Engineer: The target is Integron, from Hyphomicrobiales.

Target sequence: MTVMGSMQVRKLSAVLTAIAVISAATTSWSQKPGRRPQVPVVIEADPDTDACGGNGVVEGLDPLGDGFLAVRSGPGPKHAEIDRLYNSEEVYFCTVMGKWFGVVYSNQRQHCNVTAPWISTQPYTWPCKSGWVHQKWVRLYAG

Starting binder: QNEGLSKDEKKALMIRLILLDNGYTPEERERVYRYGERRAAKREPRERREFLKLLEEIRREVEA

Structure prediction before any mutation:
Amino acid sequence: MTVMGSMQVRKLSAVLTAIAVISAATTSWSQKPGRRPQVPVVIEADPDTDACGGNGVVEGLDPLGDGFLAVRSGPGPKHAEIDRLYNSEEVYFCTVMGKWFGVVYSNQRQHCNVTAPWISTQPYTWPCKSGWVHQKWVRLYAG
Amino acid sequence: QNEGLSKDEKKALMIRLILLDNGYTPEERERVYRYGERRAAKREPRERREFLKLLEEIRREVEA
């Protein structure tokens, strides 16, 4: 897990960061949970298997506390939190890196288009949300 | 890092991690094994055998 949040070209874009500061009259860059992950959840093409082969549910968080499962921008605790999930929320398991699952999920019960094969390998970007969660807090729904 | 793992190997790793850390009852674990077997049945014979070997290794580790 040595994914950098920025590329070498993006270091040179530090000047562009200054430009963004100049152009950010509202500073309205999304800092809220729910942004797309910087490390994409990549869906592997395979004609014989669903895009995301299983689903599960968030479980084991303390129901009496402020317990939540962080959805992170990449597969590791140093990556920024981009969203939060709570007990009983459902996710699709799409990939894994280390102990972190790349998941697809929806807070609106919309169809995420991951229960059928994909013909090309590509990042998940639409219509549902995606991100990285620690494996400990999800249970496989084996049906 | 999990670079170089096939899609099936990633699936097996996810099953392994879930079963080791998530407090499954024996009945729940058996449902997960059956789930894994159903997915293996969709594969060509060589890939099916390889995935079933991974599942058996997981079962031995978890049930030990």

Analyst: All structures and effects on binding here come from computer modelling, not measurement.

Engineer: What does p.Leu13Ala + p.Tyr35Trp + p.Arg43Glu do to the binder?

Analyst: Leu13 touches target Val96, Tyr35 contacts target Gly53, Leu140 and Ala142, and Arg43 forms salt bridges with target Asp46 and Asp48. The step is expected to reduce affinity sharply and is dropped. No reliable complex emerges. Glutamate facing aspartates is a plausible cause, though untested alone.

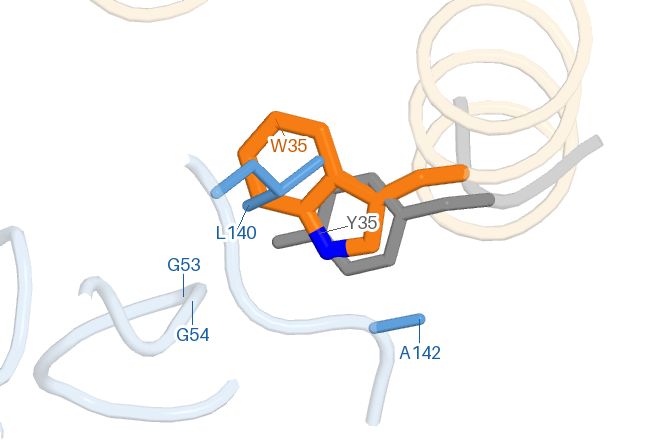
p.Tyr35Trp near target Gly53, Leu140 and Ala142, with the old side chain gray, the new orange and the target blue. Dashes in these pictures mark polar contacts in a single prediction; the discussion ignores those that don't recur across predictions.

Engineer: And p.Ile18Leu, in the first helix?

Analyst: Ile18 lies against target Phe93, Phe101 and Leu140. Leucine is expected to enhance affinity and enters the baseline. It keeps both aromatic partners and trades Leu140 for Val138. Branching farther from the backbone probably suits this hydrophobic patch.

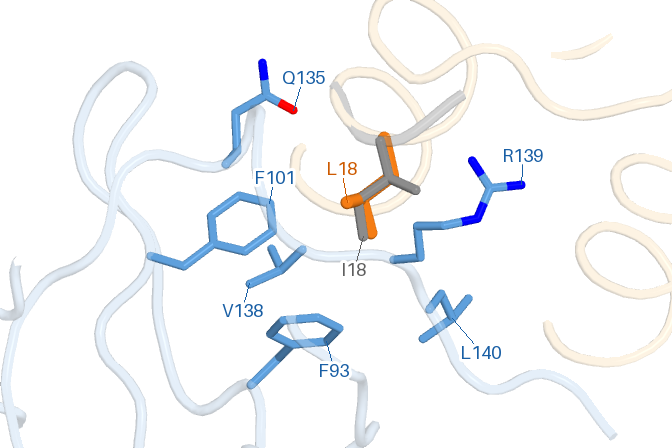
p.Ile18Leu among target Phe93, Phe101, Val138 and Leu140.

Engineer: What about p.Lys11Tyr?

Analyst: Lys11 has no lasting target contact. Affinity is expected to stay about level, so the baseline stands. Tyrosine rests on target Gly53 and hydrogen-bonds to its backbone, but binder Tyr35 loses target Leu140, among other shifts. Gains and losses may cancel.

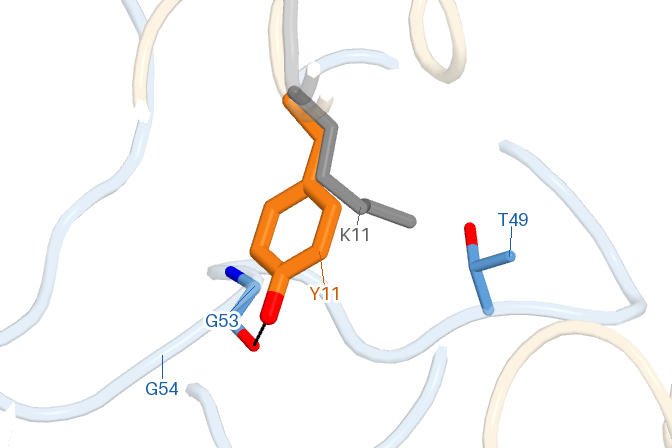
p.Lys11Tyr beside target Thr49, Gly53 and Gly54.

Engineer: Take p.Tyr35His + p.Arg46Glu + p.Glu47Lys.

Analyst: Tyr35 hydrogen-bonds to the backbone of target Gly53 and touches Leu140 and Ala142. In the binder's third helix, Arg46 has no stable partner and Glu47 sits near target Asp48. Together they are expected to enhance affinity, and all are kept. His35 only grazes target Ala142, Glu46 stays unengaged, and Lys47 brushes target Asp48. Relieving repulsion between acids may outweigh the lost contacts, but no substitution is isolated.

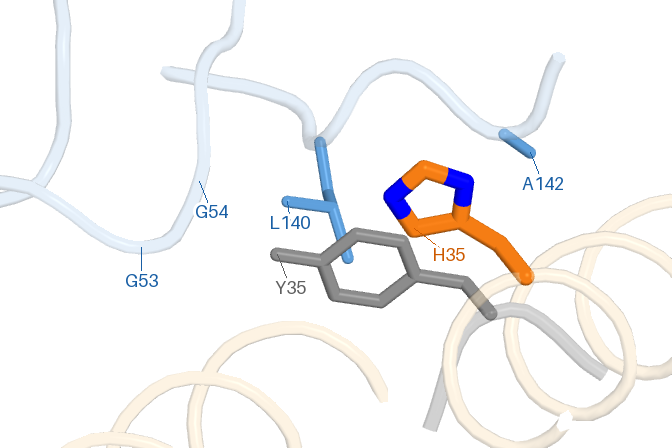
p.Tyr35His near target Gly53, Leu140 and Ala142.

Engineer: How does p.Leu13Gln + p.Leu17Phe + p.Asp21Tyr fare?

Analyst: These first-helix residues meet target Val96, Phe101 and Gln135 respectively, the last by a hydrogen bond. The combination is expected to reduce affinity and is set aside. Phe17 lies against target Lys99 and Phe101, but Gln13 only skims Gly98, and Tyr21 hardly reaches Gln135 and Lys136. Losing the Val96 packing and the hydrogen bond could explain it.

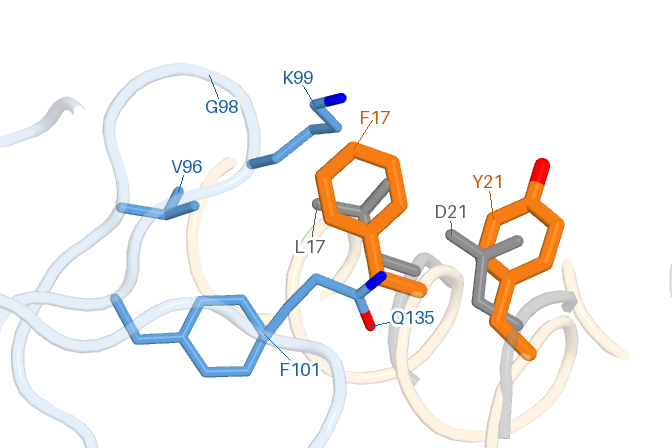
p.Leu17Phe and p.Asp21Tyr near target Lys99, Phe101 and Gln135.

Engineer: Next is p.Met14Phe + p.Ile15Pro + p.Asn22Ser.

Analyst: Met14 nestles against target Phe93, Thr95, Val96 and Phe101. Ile15 grazes target Leu140, and Asn22 lightly touches target Gln135, Lys136 and Val138. Expect a large reduction in affinity, so the baseline holds. The model cannot place this binder confidently. Proline may break the helix, and a rigid ring may not fit methionine's space.

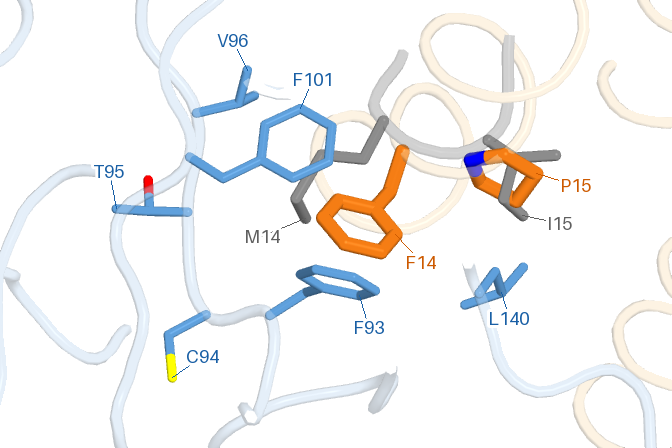
p.Met14Phe and p.Ile15Pro, overlaid on the baseline pose near target Phe93, Val96, Phe101 and Leu140.

Engineer: And p.Leu18Lys + p.Asn22Ala + p.Val32Gln?

Analyst: Leu18 covers target Phe93, Phe101, Val138 and Leu140, Asn22 brushes the area of target Gln135, and second-helix Val32 also meets Leu140. Affinity is expected to fall steeply, and nothing is kept. With no dependable pose, I can only infer that charged and polar groups suit this greasy surface poorly.

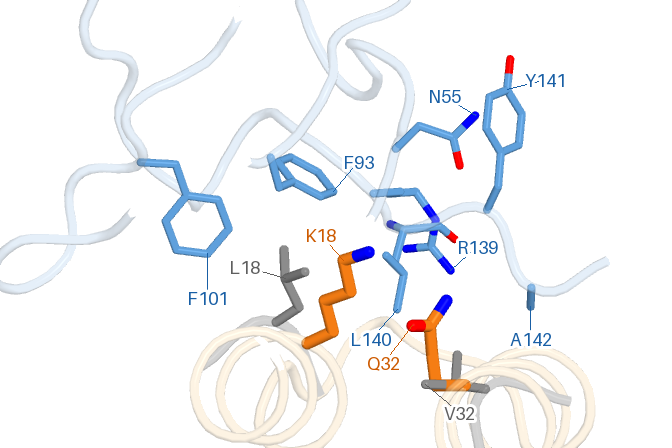
p.Leu18Lys and p.Val32Gln, overlaid on the baseline pose near target Phe93, Phe101 and Leu140.

Engineer: What happens with p.Lys10Gly + p.Leu13Lys + p.Met14Ala?

Analyst: Lys10 pairs with target Glu44, and all three touch target Val96, with Met14 also reaching Phe93, Thr95 and Phe101. This is expected to reduce affinity greatly and is discarded. The binding mode becomes uncertain, plausibly because a salt bridge and much hydrophobic packing go at once.

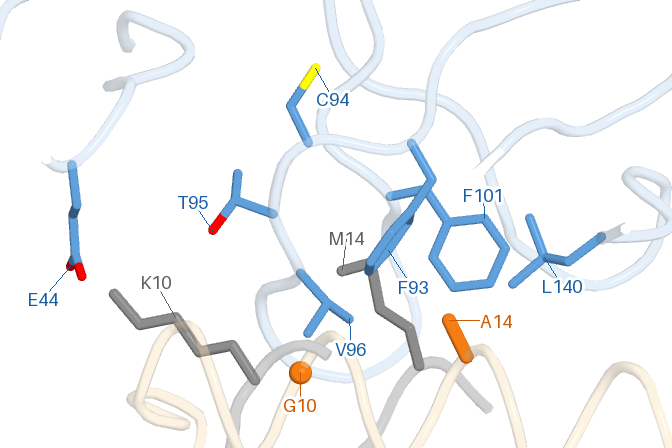
p.Met14Ala and p.Lys10Gly near target Glu44, Phe93, Val96 and Phe101.

Engineer: What does p.Lys11Tyr do on the present baseline?

Analyst: Here Lys11 just grazes target Gly53. The substitution is expected to enhance affinity and is carried forward. Tyr11 again lies on Gly53 and bonds to its backbone, while binder Leu17 regains target Lys99 and Gln135. Binder Tyr35 previously bonded to Gly53 too, so with histidine there, Tyr11 may now fill a vacancy.

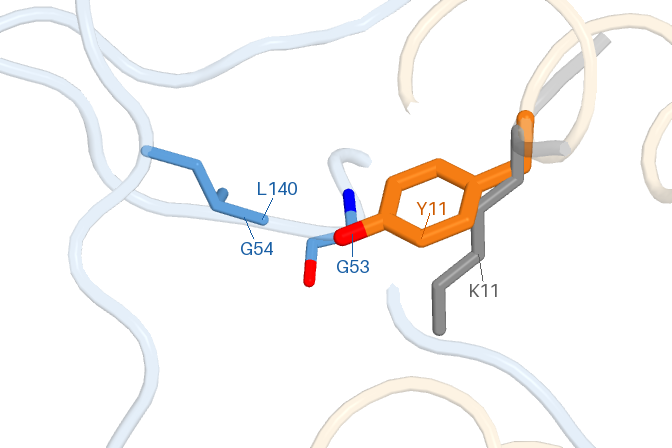
p.Lys11Tyr near target Gly53, Gly54 and Leu140.

Engineer: And p.Met14Gln alone?

Analyst: Met14 still spans target Phe93, Thr95, Val96 and Phe101. Glutamine is expected to reduce affinity, so methionine stays. Gln14 keeps Val96 and Phe101 and hydrogen-bonds to the Thr95 backbone, but loses Phe93. That bond probably cannot repay burying a polar amide.

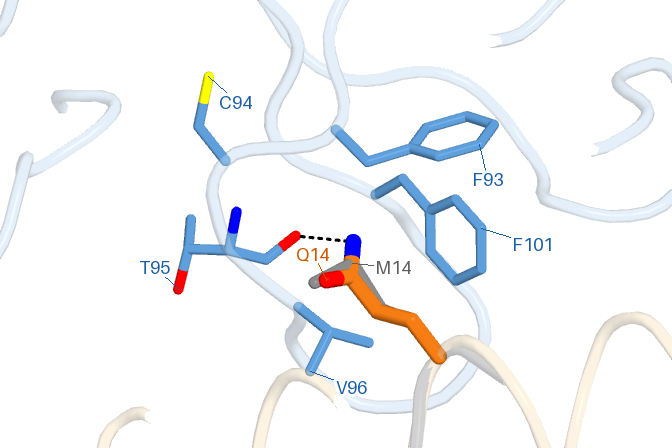
p.Met14Gln against target Phe93, Thr95, Val96 and Phe101.

Engineer: What about p.Glu28Pro, in the second helix?

Analyst: Glu28 forms a salt bridge with target Arg139. A severe reduction in affinity is expected, leaving the baseline as it is. No convincing complex forms in the model. Proline removes the charge and may distort the helix, and either could be responsible.

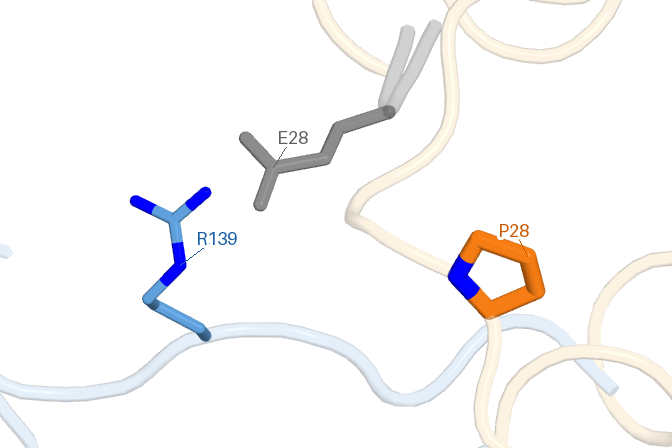
p.Glu28Pro, overlaid on the baseline pose beside target Arg139.

Engineer: And p.Ser6Arg?

Analyst: Ser6, in the loop before the first helix, makes glancing contact with target Glu44. Little change in affinity is expected, and serine remains. Arginine also only skims Glu44, so opposite charge apparently adds little without a close pairing.

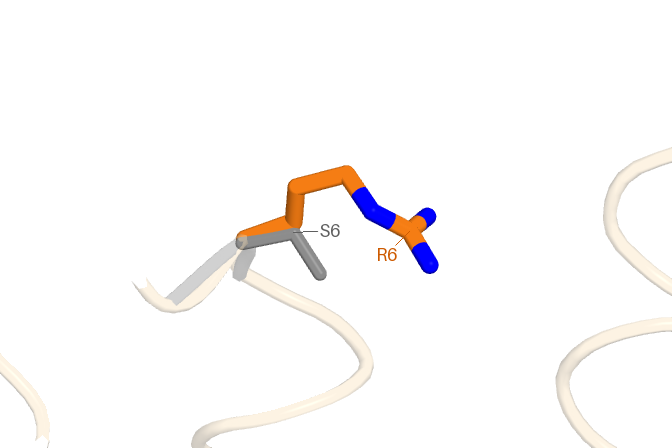
p.Ser6Arg, with no target residue near enough to draw.

Engineer: Consider p.Glu28Trp + p.Arg39Tyr + p.Lys42Asp.

Analyst: Along the second helix, Glu28 pairs with target Arg139, Arg39 leans on target Thr49, and Lys42 grazes target Asp48. These are expected to reduce affinity drastically and are not adopted. No pose is trustworthy. The lost salt bridge and a new acid near Asp48 are both suspects.

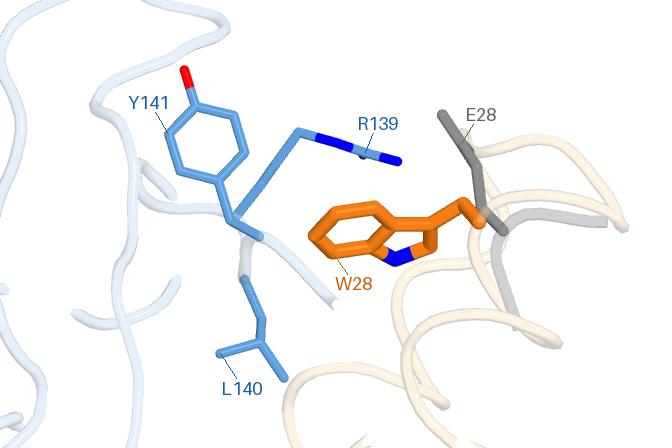
p.Glu28Trp, overlaid on the baseline pose near target Arg139, Leu140 and Tyr141.

Engineer: What does p.Glu44Leu do?

Analyst: The binder's own Glu44, in a loop, hydrogen-bonds through its backbone to target Asp48. Affinity is expected to be essentially unchanged, so the baseline stays. Leucine keeps that bond, which presumably makes the side chain unimportant.

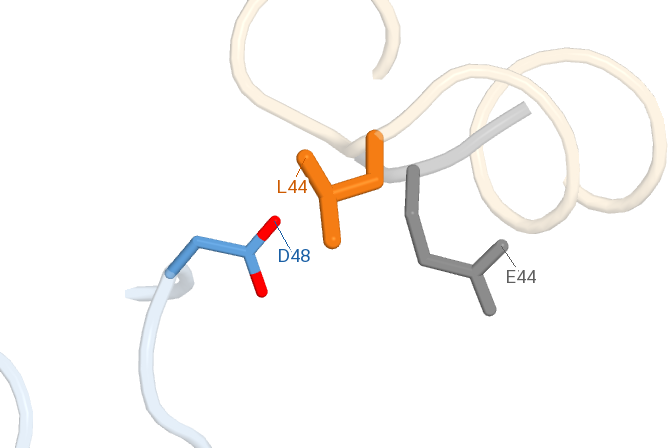
p.Glu44Leu beside target Asp48.

Engineer: And p.Asn22Ser by itself?

Analyst: Asn22, just past the first helix, now hydrogen-bonds to target Gln135, Val138 and Arg139 and touches Lys136. The expected effect on affinity is negligible, and asparagine is retained. Yet serine holds no lasting contact, and binder Asp21 loses its salt bridge to target Lys99. The contacts do not explain this tolerance.

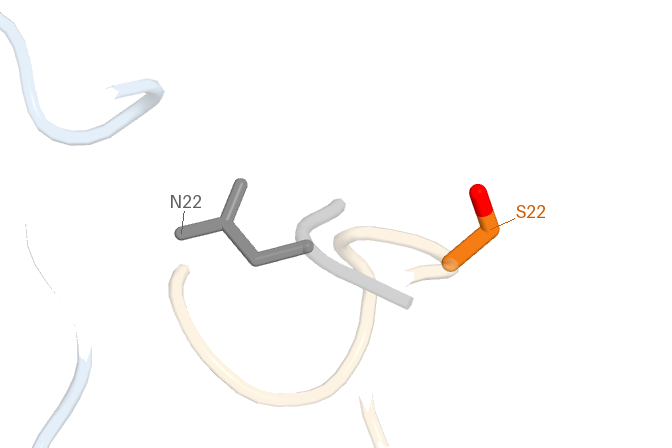
p.Asn22Ser, with the old binder overlaid on the new pose and no target residue near enough to draw.

Engineer: How about p.Met14Lys?

Analyst: Met14 sits on the patch around target Phe93, Val96 and Phe101. Lysine is expected to reduce affinity dramatically and is rejected. The model finds no secure placement. Burying a charge probably costs even more than burying glutamine's amide.

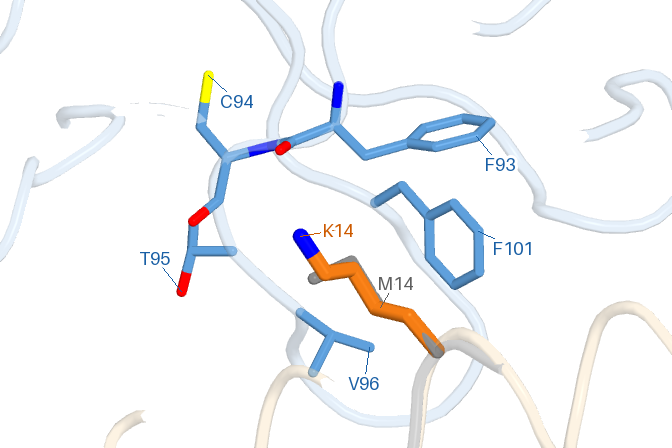
p.Met14Lys, overlaid on the baseline pose against target Phe93, Val96 and Phe101.

Engineer: And p.Asp21Leu?

Analyst: Asp21 has a salt bridge to target Lys99, a hydrogen bond to Gln135 and a backbone bond to Lys136. Affinity is expected to drop heavily, so aspartate stays. The complex is no longer reliably predicted. Leucine cannot make the side-chain bonds, and since the step containing Tyr21 also suffered, this spot probably favors a small, polar partner.

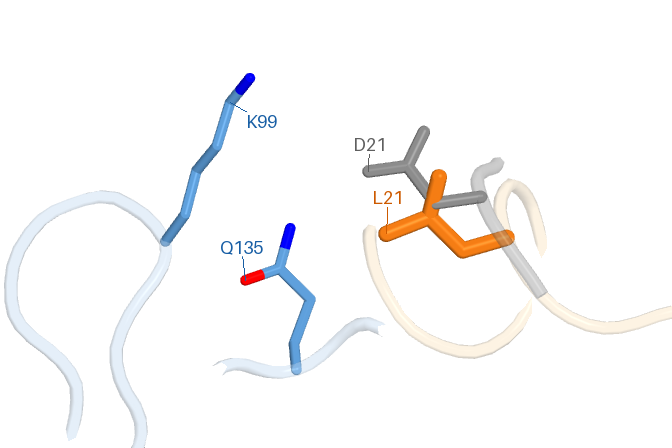
p.Asp21Leu near target Lys99 and Gln135.

Engineer: What about p.Lys7Arg + p.Leu13Val + p.Val32Ile?

Analyst: Lys7 hydrogen-bonds to target Glu44, Thr49 and Asp50, while Leu13 touches target Val96 and Val32 touches target Leu140. The set is expected to reduce affinity substantially and is left out. Arg7 keeps Thr49 and Asp50 and adds Asp46 and Ala51, but no longer bonds to Glu44. Val13 and Ile32 keep their partners, while binder Asn22 loses its bonds to the target backbone. The binder may shift slightly, but these contacts hardly explain so large a loss.

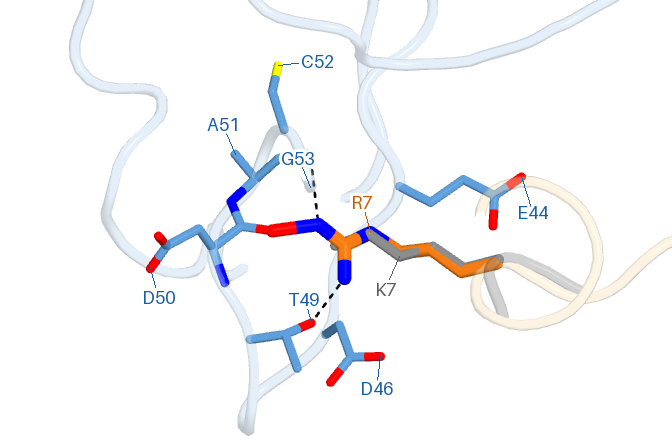
p.Lys7Arg among target Glu44, Asp46, Thr49, Asp50 and Ala51.

Engineer: Which design comes out best overall?

Analyst: The one carrying p.Lys11Tyr + p.Ile18Leu + p.Tyr35His + p.Arg46Glu + p.Glu47Lys. Together they are expected to enhance affinity greatly over the start, with a confidently modelled interface.

Final binder: QNEGLSKDEKYALMIRLLLLDNGYTPEERERVYRHGERRAAKREPEKRREFLKLLEEIRREVEA

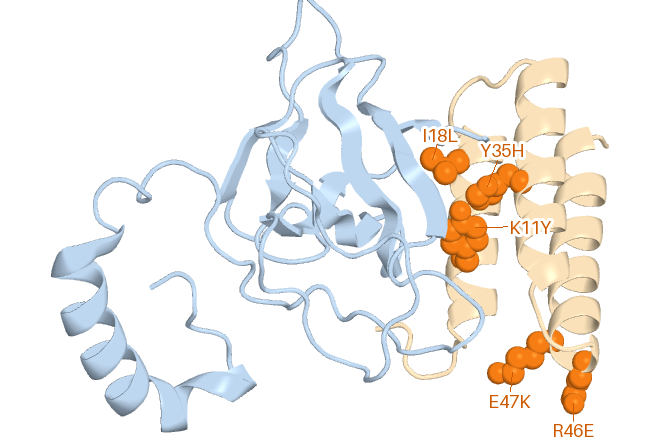
The final complex, with the target pale blue, the binder pale orange and side chains that differ from the start as orange spheres.

Engineer: So what does this target want from a binder?

Analyst: The predictions favor a hydrophobic helix face over target Phe93, Val96 and Phe101. Binder Met14 and Leu18 form its center, flanked by Leu13 and Leu17, with Val32 on target Leu140. Tyrosine at binder position 11 is favored against target Gly53, at least in the background containing His35.

Around that core, they favor complementary charges: binder Asp21 by target Lys99 and Gln135, and binder Glu28 by target Arg139. Binder Lys7, Lys10 and Arg43 face the target's acidic loop from Glu44 to Asp50, though these were only changed in combinations. Binder positions 6, 22 and 44 tolerate the replacements tried.

The predictions argue against polar or charged side chains at binder position 14, leucine at 21, proline in the contacting helices and, less certainly, new acids near target Asp46 and Asp48.